The target is a DUF2240 domain-containing protein from Archaea.

Target sequence: MSDLQRSITVLFRRKGKESLTEQEFVSSASFDLRWFSPKEAQKLLDASLTGGYLQRKNGHIIPTFDLRSVDVPLDFKPSKEVLEQASRNKADLFSEIVEKIVKVRSVPKREVVSKVNKKQEMLGIDVEPAALLVASDYGLLLDSAFIQRAESEILGRDHPMP

Starting binder sequence: MSSEELIEKIIDLLEYILEEKFFPKRKGKFPFPFPSLSPIVNRLVFRLLRVIRKGRENPEYVKKGAEEILREFSKELGDDDDDIKELERLLEEL

Co-folded model of the target and the binder:
Amino acid sequence: MSDLQRSITVLFRRKGKESLTEQEFVSSASFDLRWFSPKEAQKLLDASLTGGYLQRKNGHIIPTFDLRSVDVPLDFKPSKEVLEQASRNKADLFSEIVEKIVKVRSVPKREVVSKVNKKQEMLGIDVEPAALLVASDYGLLLDSAFIQRAESEILGRDHPMP
Amino acid sequence: MSSEELIEKIIDLLEYILEEKFFPKRKGKFPFPFPSLSPIVNRLVFRLLRVIRKGRENPEYVKKGAEEILREFSKELGDDDDDIKELERLLEEL
Repeated sequence: MSDLQRSITVLFRRKGKESLTEQEFVSSASFDLRWFSPKEAQKLLDASLTGGYLQRKNGHIIPTFDLRSVDVPLDFKPSKEVLEQASRNKADLFSEIVEKIVKVRSVPKREVVSKVNKKQEMLGIDVEPAALLVASDYGLLLDSAFIQRAESEILGRDHPMP
Repeated sequence: MSSEELIEKIIDLLEYILEEKFFPKRKGKFPFPFPSLSPIVNRLVFRLLRVIRKGRENPEYVKKGAEEILREFSKELGDDDDDIKELERLLEEL
């Protein structure tokens, strides 16, 4: 249960819509609810799209999870920490994988990132599974926990709404 | 052939089929250069990664996991593909 999902839920429920324009999203979080400045509300939108909690469809923004399933307290108000949470989790995982490859095999980070990009292009997959394949190509034995964590985050984003 | 050598051949063949046959054939169904980030390909990669990770410890897990991947490959490539047949043969030895 995350405050990011609760924040998104409030923004959509307040408008009574299942889809919003980017302008409606930003205006709701900034001018209507006064949670964030317009710049911070844009950052929330960008992080939510990057983190897979929102997706673009037909020029609109829609959630990737069921709004009705989210329990939101009546006096809910997010902190600014929510802006960093989704972005930190994704960046942390990819960065952890790349840093482990660089450290164990003593290869330049640029070379590792280049191989990850090539693997992504070749298979049409997300960056985390691509990085794990590159690690495997270098002969690294990554923890099952890393594989499970990446799988949960990526396959959770790929599922349509229930 | 040792069980370890057999597992290595199975893993190598799985990676080859995925990269050189399975994904190119799916990409060919959508010849536009914007690849769909196919949920199937992501799932197969994670399953393959688990097979690779566990294969050093558990040949039965490798066999079951590789058979699941093989079924998806067969749906896309057909049962009469030479590499599919070779993969089936290797798995029966395991």

Every structure and binding outcome described here comes from computation rather than from experiment.

## Round 1: Arg56Gln

Problem: The starting design is the first reference. Its Arg56 sits in a loop and only grazes the target's Leu141. What does the substitution Arg56Gln do?

Solution: Computed binding is essentially unchanged, so the reference stays. Gln56 rests against Leu141 more fully, but this peripheral contact seems to matter little, as does the lost positive charge.

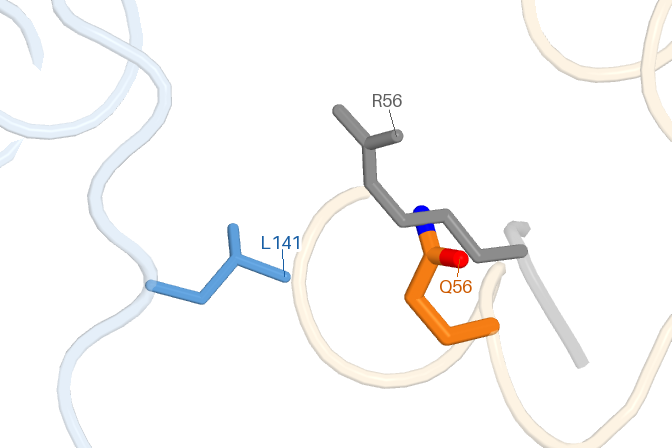
Arg56Gln beside the target's Leu141, with the old side chain in gray, the new one in orange and target residues in blue. In every panel, a dashed line is a polar contact in that particular model; the description keeps to bonds found in a majority of the models.

## Round 2: Phe46Ile

Problem: Phe46, on the binder's second helix, lies against the target's Pro129, Ala150, Glu151 and Ile154. How does the smaller, branched side chain of Phe46Ile fare?

Solution: Predicted affinity increases, and this variant becomes the reference. Ile46 gives up Pro129 but keeps the other contacts. Elsewhere, binder Arg53 gains contact with target Ser144, while binder Arg43 leaves target Leu155. A compact hydrophobic group may let the helix settle more comfortably than the ring does.

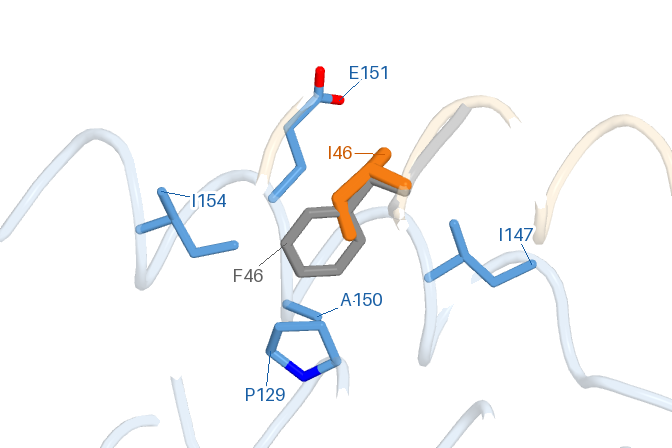
Phe46Ile, overlaid on the variant's pose, with target Pro129, Ile147, Ala150, Glu151 and Ile154.

## Round 3: Arg50Leu

Problem: The binder's Arg50, a turn further along, leans on target Ile147, hydrogen-bonds to Gln148 and forms a salt bridge with Glu151. What follows from Arg50Leu?

Solution: Computed binding goes down sharply, and the substitution is dropped. No reliable bound structure emerges, so there are no new contacts to inspect. Leucine offers a nonpolar surface but cannot donate a side-chain hydrogen bond, which probably leaves Gln148 and Glu151 without a partner.

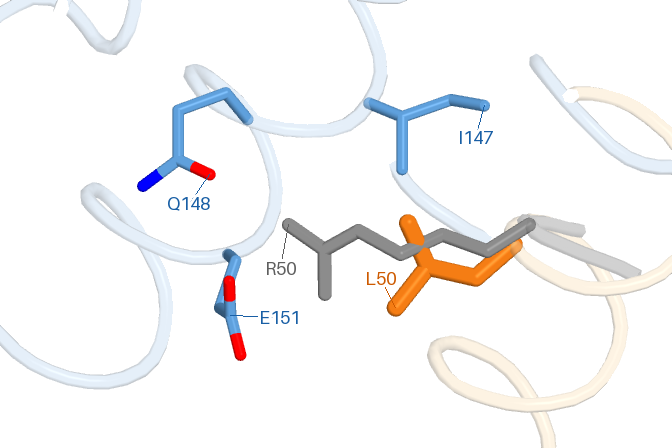
Arg50Leu, overlaid on the reference pose, with target Ile147, Gln148 and Glu151.

## Round 4: Arg50Gly

Problem: Arg50Gly removes the same binder side chain altogether. How does the design respond without that link to target Ile147, Gln148 and Glu151?

Solution: It is a far poorer predicted binder, again with no trustworthy placement on the target, and Arg50 stays. Glycine supplies neither packing nor polar partners, and its flexibility may also weaken the helix.

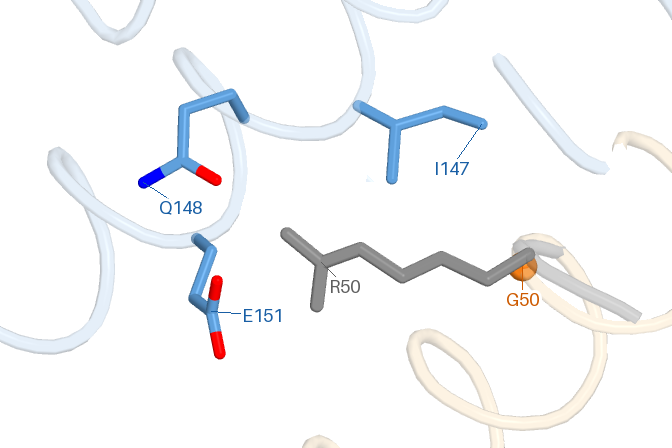
Arg50Gly, overlaid on the reference pose, with target Ile147, Gln148 and Glu151.

## Round 5: Arg53Glu

Problem: Arg53, late in the binder's second helix, touches the target's Ser144 and Ile147. What is the effect of reversing its charge with Arg53Glu?

Solution: The substitution is predicted to improve binding and joins Ile46 in the reference. Glu53 keeps those contacts and adds target Leu142, while binder Val41 gains contact with target Leu123. No salt bridge appears, so the benefit may come from the fit of the shorter side chain. Glutamate could also ease repulsion among the binder's nearby arginines.

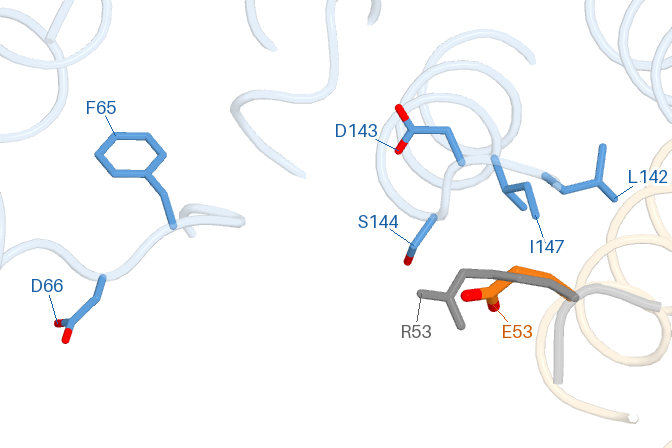
Arg53Glu with target Phe65, Asp66, Leu142, Asp143, Ser144 and Ile147.

## Round 6: Val45Met

Problem: Val45, midway along the second helix, sits among the target's hydrophobic Ile125, Pro129 and Leu133. What happens with the longer side chain of Val45Met?

Solution: Predicted affinity decreases steeply, and valine is kept. Met45 loses Pro129, and binder Val41 comes away from target Leu123 and Ile125. A new hydrogen bond from binder Glu53 to target Ser144 does not compensate. Methionine is probably too long for this space and props the surfaces apart.

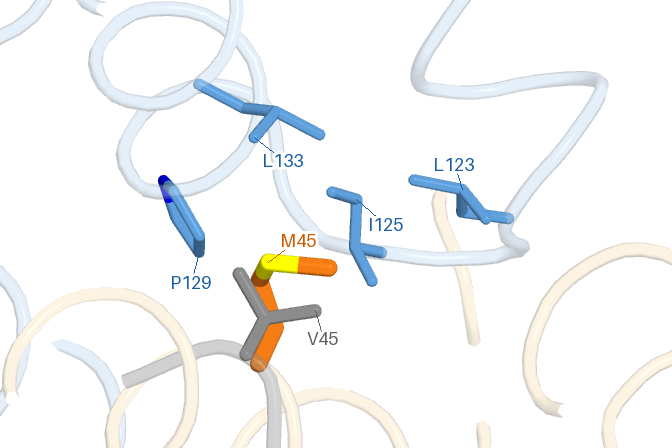
Val45Met with target Leu123, Ile125, Pro129 and Leu133.

## Round 7: Leu48Tyr

Problem: Leu48, on the same binder helix, only just reaches the target's Leu133. What does an aromatic ring do here, in Leu48Tyr?

Solution: It is predicted to be very damaging and is not adopted. Tyr48 does make fuller contact with Leu133, but the binder's Leu18, Glu19 and Val41 all lose touch with target Leu123. The ring seems to gain its own contact by disturbing packing across both the first and second helices.

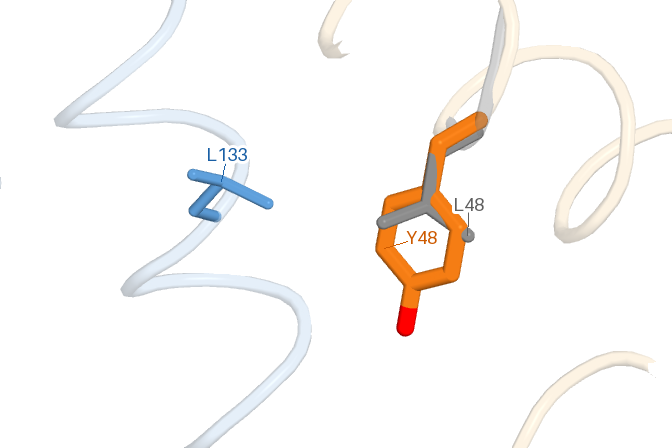
Leu48Tyr beside target Leu133.

## Round 8: Pro39Arg

Problem: Pro39, early in the binder's second helix, brushes the target's Asp158. How does Pro39Arg, which puts a positive charge near that acid, compare?

Solution: Predicted affinity holds about level, and the reference is unchanged. Arg39 lies against Asp158 and hydrogen-bonds to its backbone, without forming a salt bridge. At the edge of the interface, such a bond probably offers little over hydrogen bonding with water.

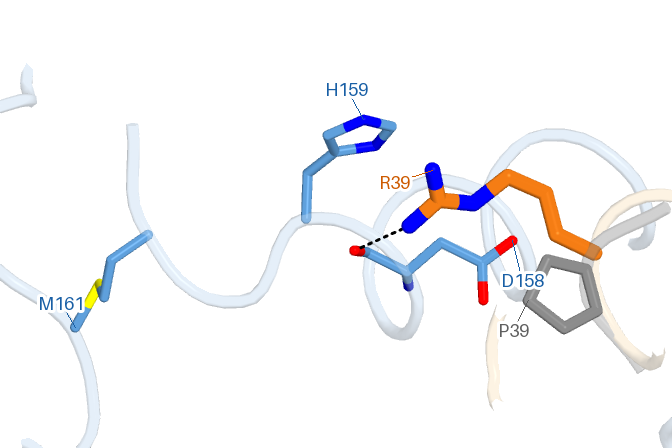
Pro39Arg with target Asp158, His159 and Met161.

## Round 9: Leu49Ser

Problem: Leu49 reaches from the binder's second helix into a hydrophobic patch formed by target Pro129, Leu132, Leu133, Leu142 and Ile147. What comes of Leu49Ser?

Solution: Computed binding goes down a long way, so leucine remains. Ser49 retains only Ile147, and the binder shifts. Its Phe23 trades target Met122 and Gly124 for Ile125, and its Leu18 leaves target Leu123. Binder Glu15 gains a hydrogen bond to target Ser136, but binder Glu19 approaches the like-charged target Asp137. Small, polar serine apparently cannot fill the patch that holds the binder in place.

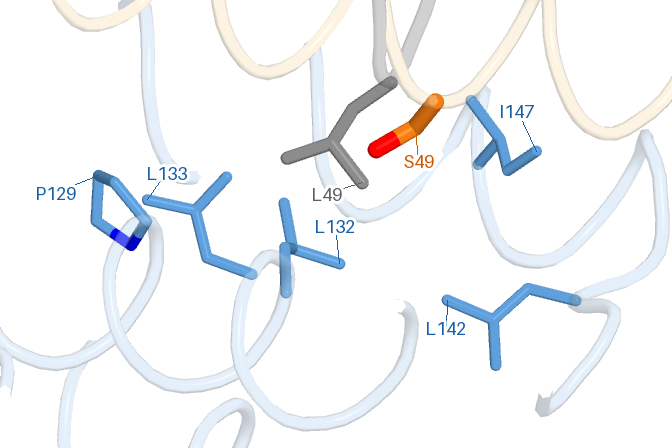
Leu49Ser with target Pro129, Leu132, Leu133, Leu142 and Ile147.

## Round 10: Glu68Trp

Problem: Glu68 belongs to the binder's third helix and has no lasting contact with the target. What does Glu68Trp do from this distance?

Solution: The substitution is predicted to impair binding and is set aside. Trp68 does not engage the target either, so contacts do not explain the result. Replacing a helix-friendly charged residue with a bulky ring may affect the binder's own fold.

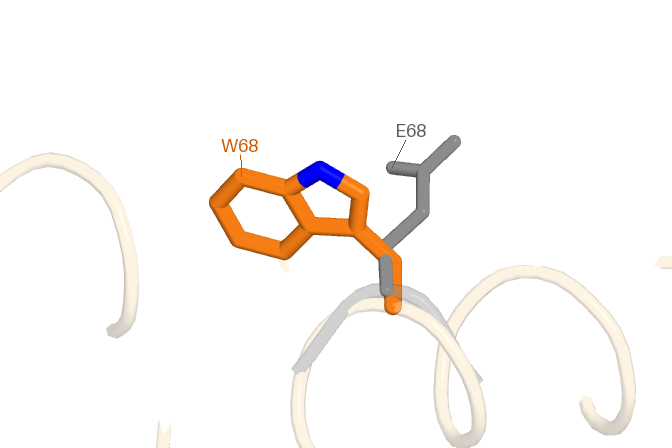
Glu68Trp, with no target residue near enough to be drawn.

## Round 11: Val45Thr

Problem: Val45Thr keeps valine's branched shape but swaps a methyl group for a hydroxyl. How is that received at the binder position facing target Ile125, Pro129 and Leu133?

Solution: It is predicted to be tolerated, with no clear gain, so the reference keeps Val45. Thr45 holds on to Pro129 and Leu133, though not Ile125. Taken with Val45Met, this suggests that size and shape matter more here than strict hydrophobicity.

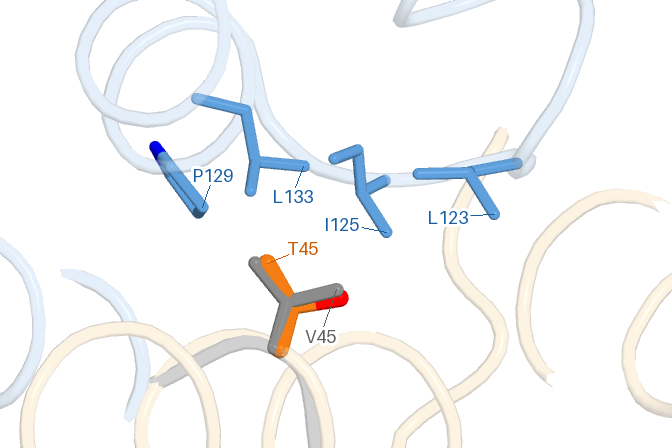
Val45Thr with target Leu123, Ile125, Pro129 and Leu133.

## Round 12: Phe73Ala

Problem: Phe73, also on the binder's third helix, makes no consistent contact with the target. What is the result of trimming it with Phe73Ala?

Solution: The variant is a poorer predicted binder and is discarded. Ala73 remains away from the target, yet the binder repositions. Its Leu18 loses target Leu123, and its Phe23 loses target Met122 and Gly124. Hydrogen bonds form from binder Lys27 to the backbone of target Glu121 and from binder Glu53 to target Ser144. Phe73 may brace the binder's core and so help position the helices that meet the target.

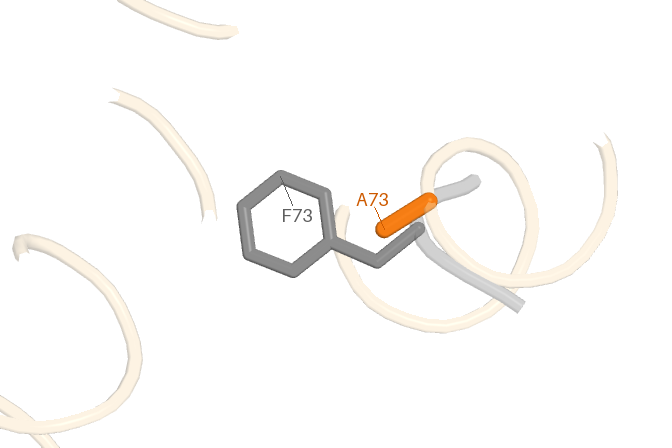
Phe73Ala, with no target residue within drawing range.

## Round 13: Asn42Trp

Problem: Asn42, on the binder's second helix, touches target Ile125, Asp126 and Ile154, and hydrogen-bonds to both the backbone and the side chain of Asp126. How does Asn42Trp fare?

Solution: Predicted affinity decreases drastically, no convincing complex is found, and Asn42 stays. The small amide seems well matched to this target loop. Tryptophan is unlikely to reproduce its hydrogen bonds and probably has too little room.

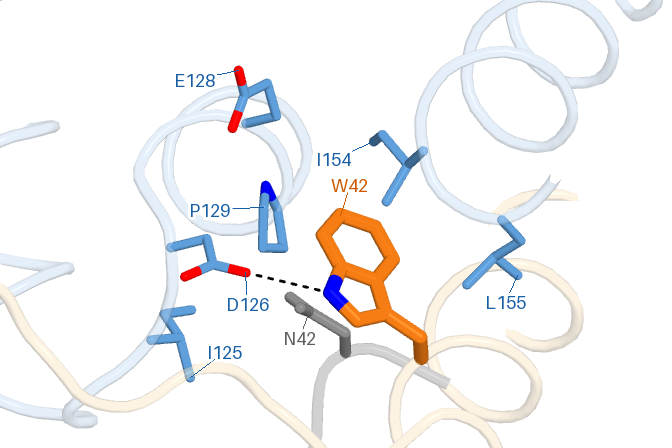
Asn42Trp with target Ile125, Asp126, Glu128, Pro129, Ile154 and Leu155.

## Round 14: Phe23Tyr

Problem: Phe23, on the binder's first helix, covers the target's Met122, Leu123 and Gly124, where a helix turns into a loop. What does the added hydroxyl of Phe23Tyr bring?

Solution: Computed binding goes up, and Tyr23 enters the reference alongside Ile46 and Glu53. The ring meets the same target residues, no new hydrogen bond to the target appears, and binder Leu18 loses target Leu123. The contacts therefore leave the gain unexplained, although a hydroxyl might suit a ring that is partly exposed to water.

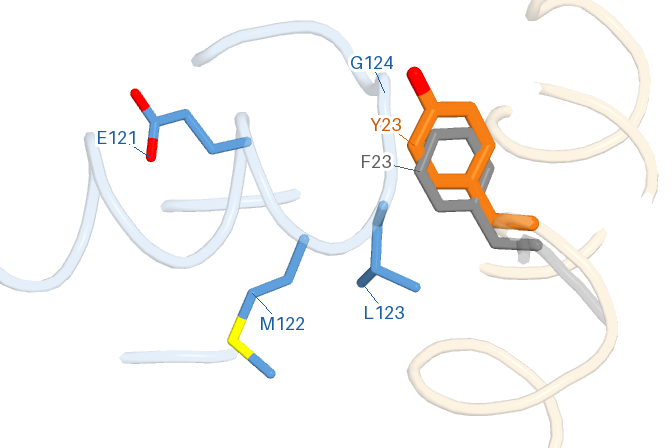
Phe23Tyr with target Glu121, Met122, Leu123 and Gly124.

## Round 15: Glu68Phe

Problem: Glu68Phe places a different aromatic residue on the binder's third helix, where glutamate stands clear of the target. What is the outcome?

Solution: Predicted affinity decreases, so Glu68 is retained. Phe68 also stays clear of the target, but binder Glu15 loses its salt bridge with target Lys119, and binder Arg56 loses contact with target Leu141. Both rings tried here lower computed binding, which points to an indirect effect of added bulk or lost charge.

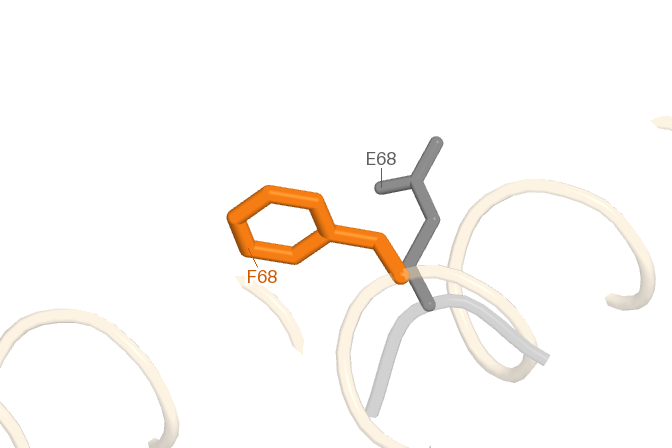
Glu68Phe, with no target residue close enough to show.

## Round 16: Arg50Tyr

Problem: The binder's Arg50 still rests on target Ile147, with its hydrogen bond to Gln148 and salt bridge to Glu151. What happens with Arg50Tyr?

Solution: Computed binding stays about the same, and the reference keeps arginine. Tyr50 lies against Ile147 and Gln148 and hydrogen-bonds to Glu151, while binder Val45 loses target Pro129. A positive charge thus appears dispensable. What arginine and tyrosine share, and leucine and glycine lack, is a long side chain able to donate a hydrogen bond to Glu151.

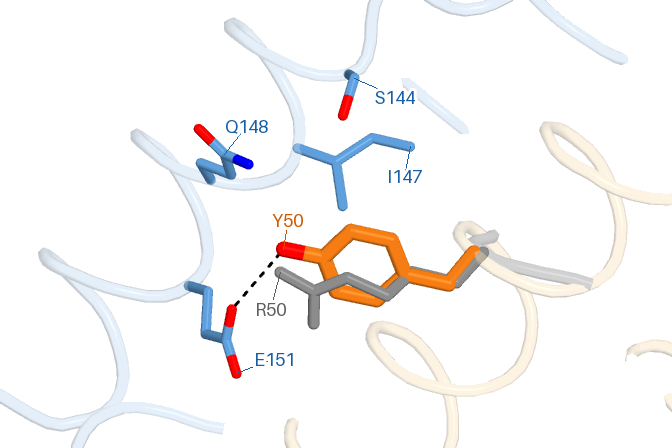
Arg50Tyr with target Ser144, Ile147, Gln148 and Glu151.

## Round 17: Ile52Met

Problem: Ile52, toward the end of the binder's second helix, sits against the target's Leu142. How does the unbranched side chain of Ile52Met compare?

Solution: The substitution is predicted to be neutral and is not carried forward. Met52 makes the same contact with Leu142. This position seems to have more room than position 45 and to accept either hydrophobic shape.

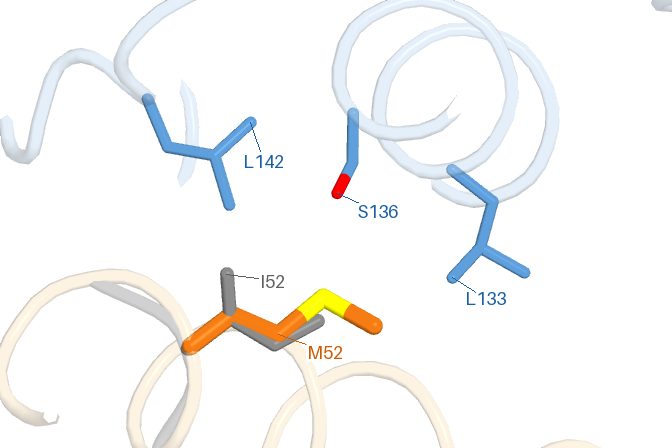
Ile52Met, overlaid on the variant's pose, with target Leu133, Ser136 and Leu142.

## Round 18: Leu49Asp

Problem: Leu49Asp puts an acid of roughly leucine's shape at the binder position surrounded by target Pro129, Leu132, Leu133, Leu142 and Ile147. What follows?

Solution: It is predicted to impair binding severely, no dependable bound arrangement is obtained, and Leu49 stays. Burying a charge among nonpolar residues means shedding water with no partner to replace it. Together with the serine result, this suggests that the patch needs a sizeable hydrophobic side chain.

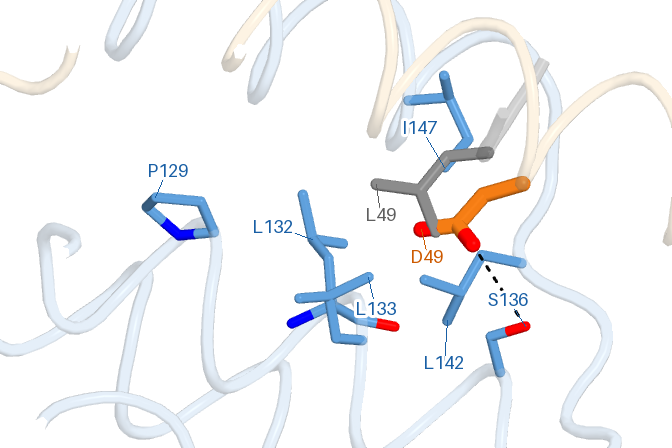
Leu49Asp with target Pro129, Leu132, Leu133, Ser136, Leu142 and Ile147.

## The final design

The best design overall carries Phe23Tyr, Phe46Ile and Arg53Glu. It is a far better predicted binder than the starting design, and its interface is modelled with confidence.

Final binder sequence: MSSEELIEKIIDLLEYILEEKFYPKRKGKFPFPFPSLSPIVNRLVIRLLRVIEKGRENPEYVKKGAEEILREFSKELGDDDDDIKELERLLEEL

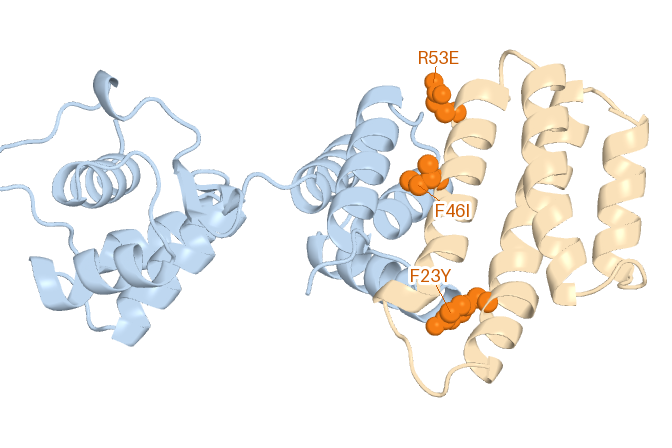
The final complex, with the target in pale blue, the binder in pale orange and the side chains that differ from the start as orange spheres.

## What this target wants

The predictions favor a binder helix that fits closely along the target's hydrophobic surface. On that helix, they favor leucine at 49 for the patch around target Leu132, Leu133 and Ile147, a small branched residue at 45, and isoleucine over phenylalanine at 46. Polar contacts flank this core: Asn42 pairs with target Asp126, and a long hydrogen-bond donor at 50, arginine or tyrosine, reaches target Glu151. Glutamate is preferred to arginine at 53.

On the binder's first helix, the predictions favor Tyr23 over target Met122, Leu123 and Gly124. Binder Glu15 and Glu19 form modelled salt bridges with target Lys119, though neither was varied. Binder positions 39, 52 and 56 accept the alternatives tried without a computed gain.

The predictions argue against extra bulk at binder positions 42, 45 and 48, small polar or charged residues at 49, and loss of the donor at 50. Away from the interface, they favor keeping Phe73 and avoiding aromatic replacements for Glu68.